Designing a minibinder against a Clan AA aspartic protease

The target is a Clan AA aspartic protease from the TACK group.

Target sequence: MVVAVRLKIKTADEKEITVPAIANTGFESDKPEIIIPREVARNLGLSPKKLSAEATIEEYRGAGGKKFKAYTLKSTAKAWVVTEDREVGPVDVVLTVVYGEKDVLLSDKAIDALNLVLLKPGAGIWKFFDEPPEKTRESIKP

Starting binder sequence: MERVAVELDSKDAEVERLGDDDEEFYLLTFRIKIRGKDYVVYLFAWKDDDGNIIFSHEGKKYKSKTNKVKIPLEVD

Backbone model:
């Protein structure tokens, strides 16, 4: 089990979606960054043609030595974590499209910027940084 | 940093289709060597309404009647 939160993403073009996002403590980046899969990119209007004009391409090596391409938008997007009682954000984020990815993934700096504290990540337990020590929240279901 | 014109032939590329359904939109990956250094060049490719091939490199478009295109690259 991982920590999953409901994340609202808004592009510079004002396109918006709310989706589950995985807090991935192993995703290091120089900036708050969110990886999104093909379906999410499509729903945000980020077609291949738009990416050809508005993104940079890099190749990475994943698990098992398989190479994959990542399309990083030059523009800055905004993100919020949305719960029943709070909406935390906006935070400026870098959006990166990876077509082979299945989930929306938060970088470590995105987790920090969204004030997420992972208390027991294996049990799906987290809270916001500004909440009392006894407050806990559960991972949403995918 | 120097700009060098390189002719690329799409037949030499690793080709990946990015388009959905009936959209023919491709990513072409070239792995080339210039003055002993390795470079990776990405071109997006599609056809316009007149049947020309449009190649896009870092957001700049180049139109060609053939599978070949000249692209300026920055090299060391």
């Amino acid at each position: 089990m991982v920590v999953a939160v409901r994340l609202k993403i808004k592009t510079a073009d004002e396109k918006e979606i709310t989706v589950p996002a995985i807090a991935n403590t192993g995703f290091e980046s120089d900036k708050p960054e969110i990886i999104i899969p093909r379906e999410v990119a499509r729903n945000l209007g980020l077609s291949p043609k738009k990416l050809s004009a508005e993104a940079t391409i890099e190749e990475y090596r994943g698990a098992g030595g398989k190479k994959f391409k990542a399309y990083t938008l030059k523009s800055t997007a905004k993100a919020w974590v949305v719960t029943e009682d709070r909406e935390v954000g906006p935070v400026d984020v870098v959006l990166t499209v990876v077509y082979g990815e299945k989930d929306v993934l938060l970088s470590d700096k995105a987790i920090d910027a969204l004030n997420l504290v992972l208390l027991k990540p294996g049990a799906g337990i987290w809270k916001f940084f500004d909440e009392p020590p006894e407050k806990t929240r559960e991972s949403i279901k995918p | 940093m120097e700009r060098v014109a390189v002719e690329l032939d799409s037949k030499d590329a690793e080709v990946e289709r990015l388009g959905d359904d009936d959209e023919e939109f491709y990513l072409l990956t070239f792995r080339i060597k210039i003055r002993g250094k390795d470079y990776v060049v990405y071109l997006f490719a599609w056809k316009d309404d007149d049947g020309n091939i449009i190649f896009s490199h870092e957001g700049k478009k180049y139109k060609s009647k053939t599978n070949k295109v000249k692209i300026p690259l920055e090299v060391d």

All structures and binding outcomes here are computer predictions, not measurements.

1. What does D20E do in a binder loop? Prediction: The modelled interface improves. Asp20 forms salt bridges with the target's Arg38 and Arg42, and Glu20 keeps both while also resting against Arg38. The extra methylene probably adds contact without sacrificing the charge pairing. D20E joins the parent sequence, the best so far, on which each new design is built.

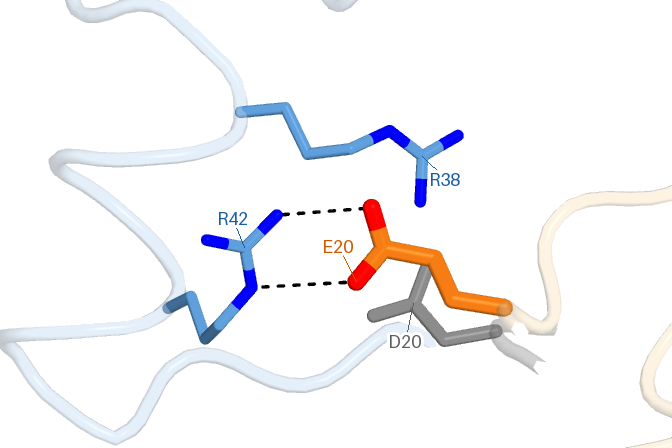
D20E beside target Arg38 and Arg42, with the old side chain gray, the new one orange and target residues blue. Dashes in these pictures mark polar contacts in a single prediction; only those that persist from model to model count as bonds in the text.

2. How does the binder fare with Y42F+K61Q? Prediction: It is expected to be a stronger binder. Strand residue 42 loses its hydroxyl but still lies against target Ile57 and Lys69, while binder position 61 makes no lasting contact before or after. A less polar ring may suit that surface, but neither mutation is tested alone. Both are carried forward.

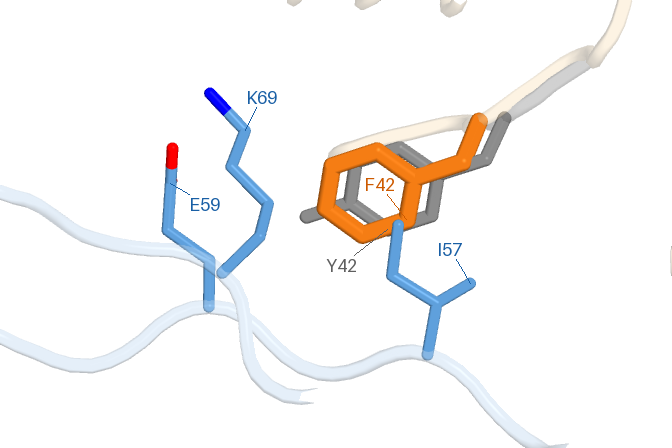
Y42F with target Ile57, Glu59 and Lys69.

3. What follows when R31K swaps one positive residue for another on a binder strand? Prediction: The modelled interface deteriorates. Arg31 pairs with target Glu59, despite the nearby positive charges of target Lys67 and Lys69. Lys31 loses the salt bridge yet stays near Lys67, suggesting that arginine's longer, forked side chain reaches the acid better.

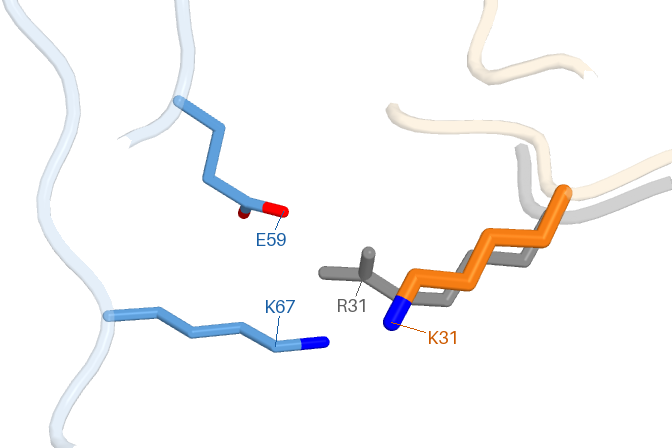
R31K with target Glu59 and Lys67.

4. What is the effect of E16N+L18R? Prediction: A much weaker binder is expected. Binder position 16 only grazes target Lys69 either way. In the adjoining loop, Leu18 sits against target Pro48 and Tyr99 and makes a backbone hydrogen bond to Arg38. Arg18 hydrogen-bonds to target Tyr71 but gives up Pro48 and Arg38, plausibly the more costly change.

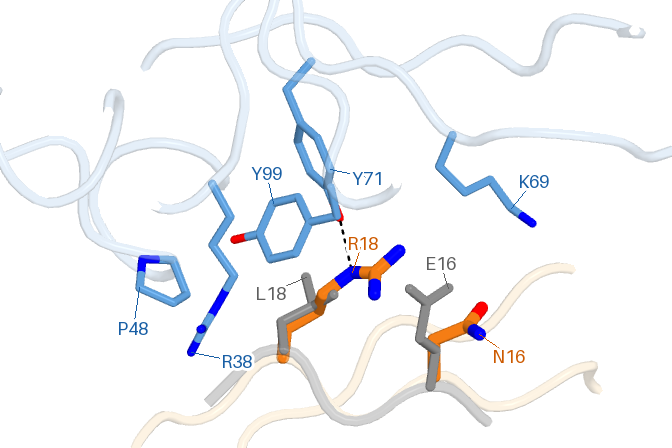
E16N+L18R with target Arg38, Pro48, Lys69, Tyr71 and Tyr99.

5. How does E20L+R31G compare with the parent sequence? Prediction: The modelled interface deteriorates sharply. Binder Leu20 still touches target Arg38 but cannot form salt bridges with it or Arg42, and binder Gly31 has no side chain to offer target Glu59. Losing charge pairs at two sites probably explains the drop.

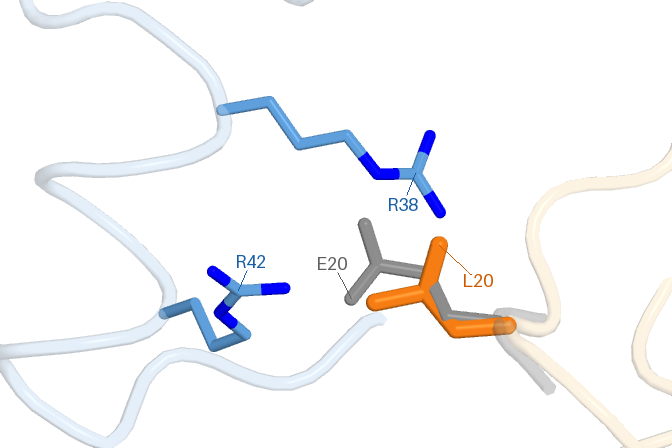
E20L with target Arg38 and Arg42.

6. Does shortening a binder acid with E16D matter? Prediction: Expected binding is about the same. Asp16 forms a salt bridge with target Lys69, which Glu16 only brushes in the parent sequence, and binder Leu27 shifts from target Ile57 to Tyr71. An added salt bridge need not bring a net gain, and the mutation is not kept.

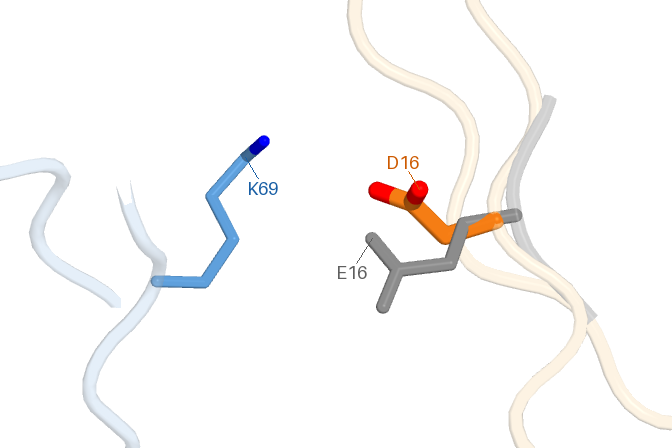
E16D with target Lys69.

7. What happens when L18Y puts an aromatic ring in the binder loop? Prediction: This design is expected to be a far weaker binder. Tyr18 touches target Tyr71 and Tyr99 and hydrogen-bonds to Tyr71, but loses the Pro48 contact and the backbone bond to Arg38. Binder Glu20 also stops leaning on Arg38, so the larger ring may displace the loop.

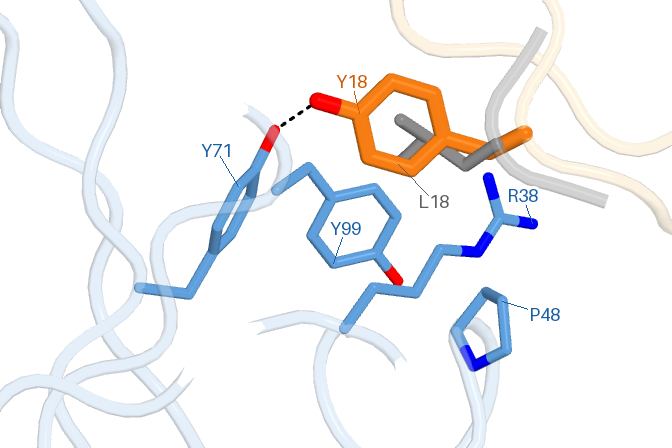
L18Y with target Arg38, Pro48, Tyr71 and Tyr99.

8. What if F25M trades a ring in a binder loop for a flexible chain? Prediction: The modelled interface holds about level. Met25 covers target Pro48 and Lys49 as Phe25 does, although binder Leu27 loses touch with target Ile57. The ring seems dispensable here. The parent sequence stays as it is.

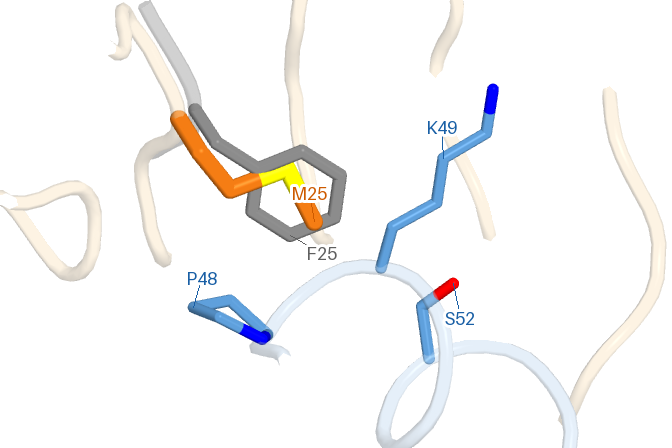
F25M with target Pro48, Lys49 and Ser52.

9. Where does E23G+S56L take the binder? Prediction: The modelled interface deteriorates greatly. Leu56 settles against target Ser52, which Ser56 hardly reaches, and Gly23 loses a faint contact with target Pro48. Meanwhile, binder Glu20 loses its salt bridges to target Arg38 and Arg42. Glycine may loosen the loop, though the bulk of Leu56 could also contribute.

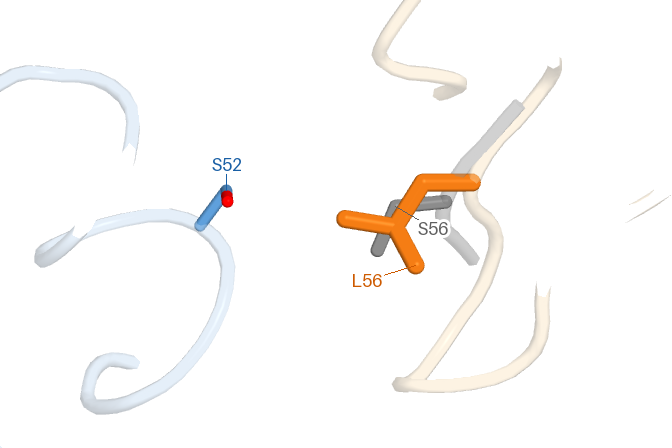
S56L with target Ser52.

10. What comes of F25W+F44R? Prediction: Binding is expected to be far weaker. In the parent sequence, Phe25 meets target Pro48 and Lys49, and strand residue Phe44 meets target Ser52 and Tyr71. The mutant cannot be placed reliably on the target, so its contacts are unknown. Putting a charge where Phe44 packs is one possible cause.

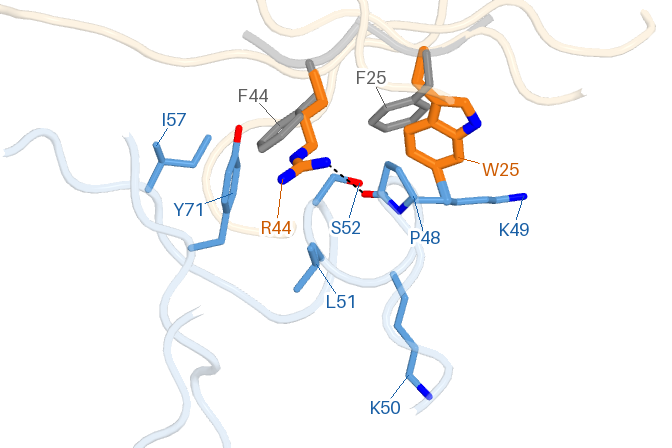
F25W+F44R with target residues including Pro48, Lys49, Ser52 and Tyr71.

11. How do the binder's strands respond to R31Y+F44E? Prediction: The modelled interface deteriorates markedly. Tyr31 touches and hydrogen-bonds to target Glu59, replacing a salt bridge. Glu44 stays against target Ser52 but exchanges packing on Tyr71 for a hydrogen bond. These new bonds apparently do not make up for a charge pair and an aromatic contact.

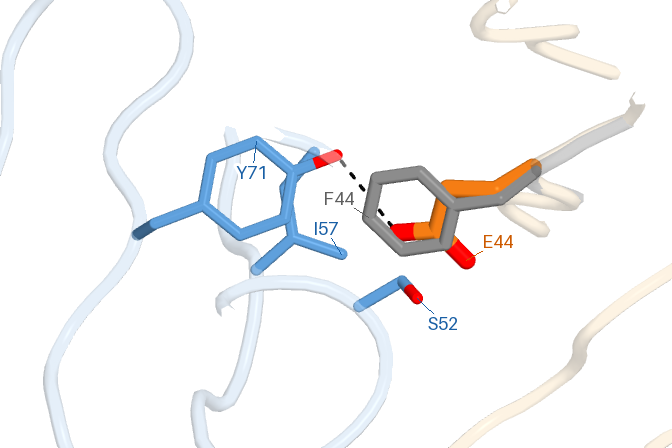
F44E with target Ser52, Ile57 and Tyr71.

12. What does E20M+L27Y do to the binder? Prediction: It is expected to be a much weaker binder. Methionine removes the charge that pairs Glu20 with target Arg38 and Arg42, while tyrosine enlarges a strand residue lying against target Ile57 and Lys69. Either could hurt, but no dependable bound arrangement emerges to show how.

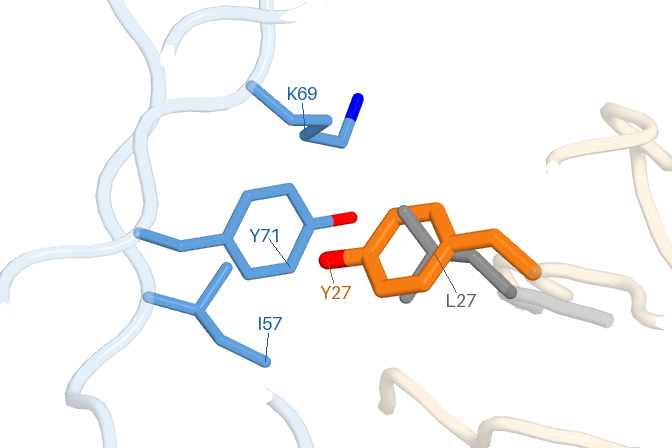
L27Y with target Ile57, Lys69 and Tyr71.

13. What if G19M+E23F adds two hydrophobic side chains to the binder loop? Prediction: The modelled interface deteriorates steeply. Met19 takes over Leu18's backbone bond to target Arg38, and Phe23 finds no stable partner. Binder Glu20 leaves Arg38 for target Ser47 and Pro48, while binder Asp21 pairs with target Arg42. The loop appears to rearrange into a poorer fit.

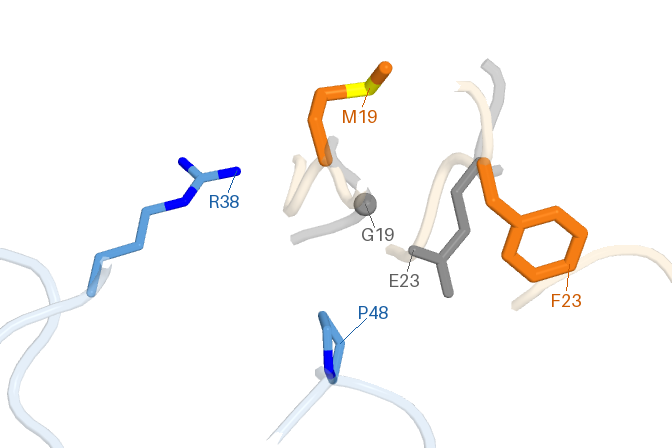
G19M+E23F with target Arg38 and Pro48.

14. Which way does F25W+R31E move the design? Prediction: A weaker binder is expected. Binder Trp25 retains target Pro48 and Lys49, although binder Trp46 loses Lys49. Binder Glu31 gains a salt bridge to target Lys67 but now faces the like charge of target Glu59. That exchange may be unfavorable, though its effect cannot be separated from the tryptophan's.

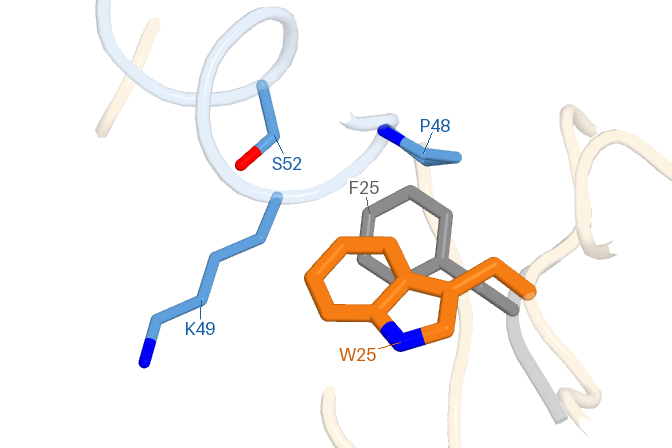
F25W with target Pro48, Lys49 and Ser52.

15. How much does E23L change things? Prediction: The modelled interface is essentially unchanged. Binder Glu23 only skims target Pro48, and Leu23 makes no persistent contact, so the acid seems to contribute little. The mutation is not carried forward.

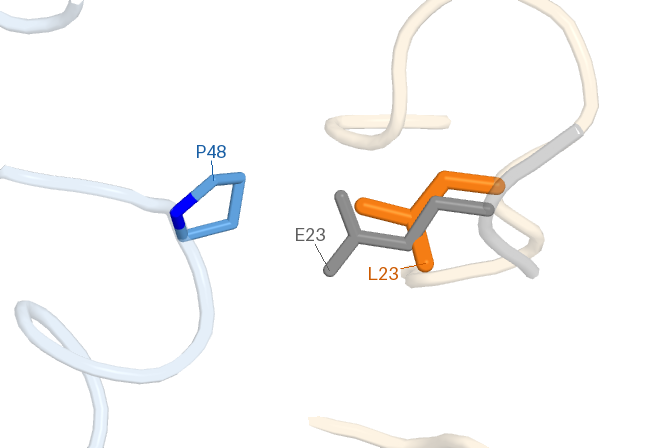
E23L with target Pro48.

16. What results from R31L+F42Q on the binder's strands? Prediction: The design is expected to bind far more weakly. Leucine cannot replace Arg31's salt bridge to target Glu59, and polar glutamine replaces the ring that covers target Ile57 and Lys69. Both losses may matter, but the binder's placement is too uncertain to assign new contacts.

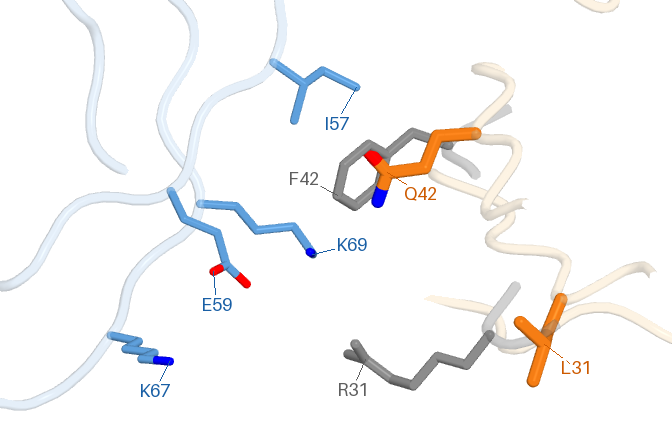
R31L+F42Q with target Ile57, Glu59, Lys67 and Lys69.

17. How does the binder loop take L18K? Prediction: The modelled interface deteriorates substantially. Lys18 keeps target Pro48 but loses Tyr99 and the backbone bond to Arg38. Binder Glu20 and Trp46 also lose their packing against target Arg38 and Lys49, respectively. As with arginine and tyrosine, the replacement seems unable to seat the loop as leucine does.

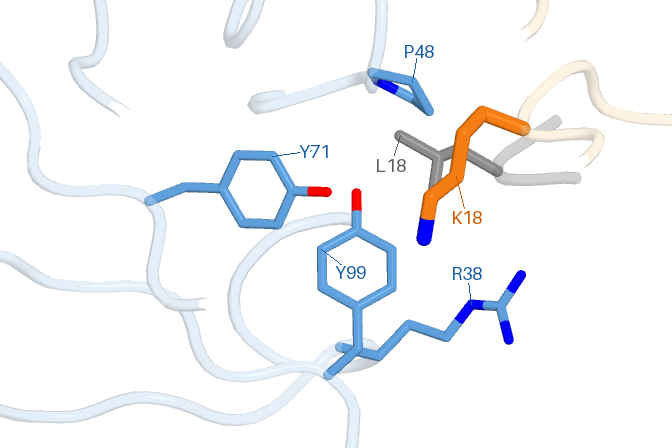
L18K with target Arg38, Pro48, Tyr71 and Tyr99.

18. What happens with F25A+S56V? Prediction: The modelled interface improves. Binder Ala25 keeps target Pro48 while releasing Lys49, and binder Val56 makes fuller contact with target Ser52. The binder's Leu18, Glu23 and Phe44 gain packing against target Tyr71, Pro48 and Leu51, respectively, while its Leu27 loses target Ile57. Together, the mutations may let the surfaces settle closer, and both are kept.

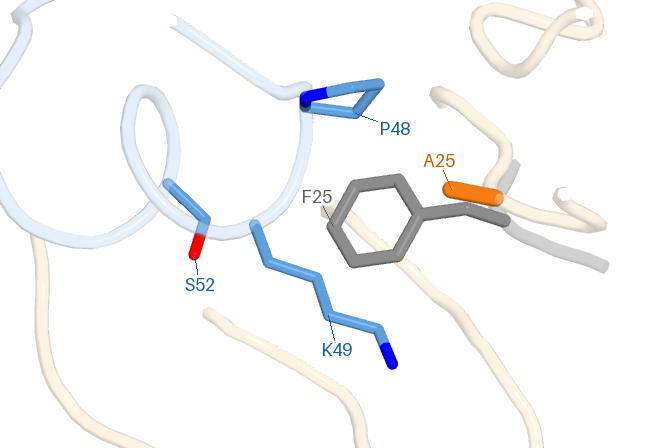
F25A with target Pro48, Lys49 and Ser52.

The best design overall is design 18, which carries D20E+F25A+Y42F+S56V+K61Q and is expected to be a much stronger binder than the starting sequence. Its interface is predicted with confidence.

Final sequence: MERVAVELDSKDAEVERLGEDDEEAYLLTFRIKIRGKDYVVFLFAWKDDDGNIIFVHEGKQYKSKTNKVKIPLEVD

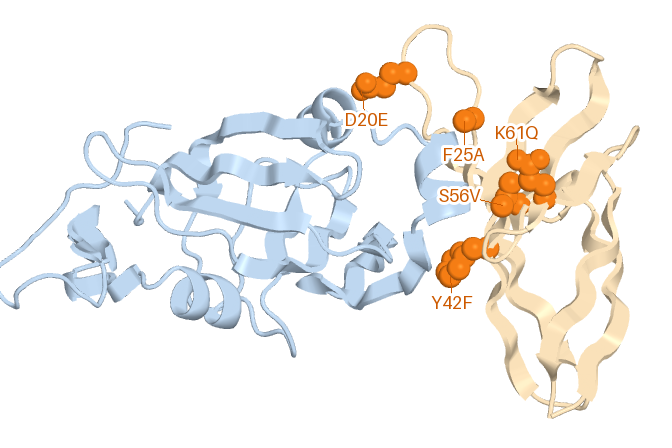
The final complex, with the target pale blue, the binder pale orange and side chains that differ from the start as orange spheres.

For this target, the predictions favor a binder that combines a closely fitted loop with a hydrophobic strand surface and well-placed charges. In the loop, they favor Leu18, which lies against target Pro48, Tyr71 and Tyr99 while its backbone bonds to Arg38, and Glu20, which pairs with target Arg38 and Arg42. On the strands, they favor Arg31 opposite target Glu59, with Leu27, Phe42 and Phe44 covering the target's Ile57, Lys69 and Tyr71 patch, although those three hydrophobic positions are only ever changed alongside another. Small Ala25 and branched Val56 are favored as a pair, near target Pro48 and Ser52.

The binder tolerates aspartate at position 16 and leucine at 23. The predictions argue against charged or aromatic residues at 18 and against lysine at 31. Less directly, since the evidence comes from paired mutations, they also disfavor removing the acid at 20, putting polar side chains such as glutamine at 42 or charged ones at 44, and making changes that draw the loop away from target Arg38.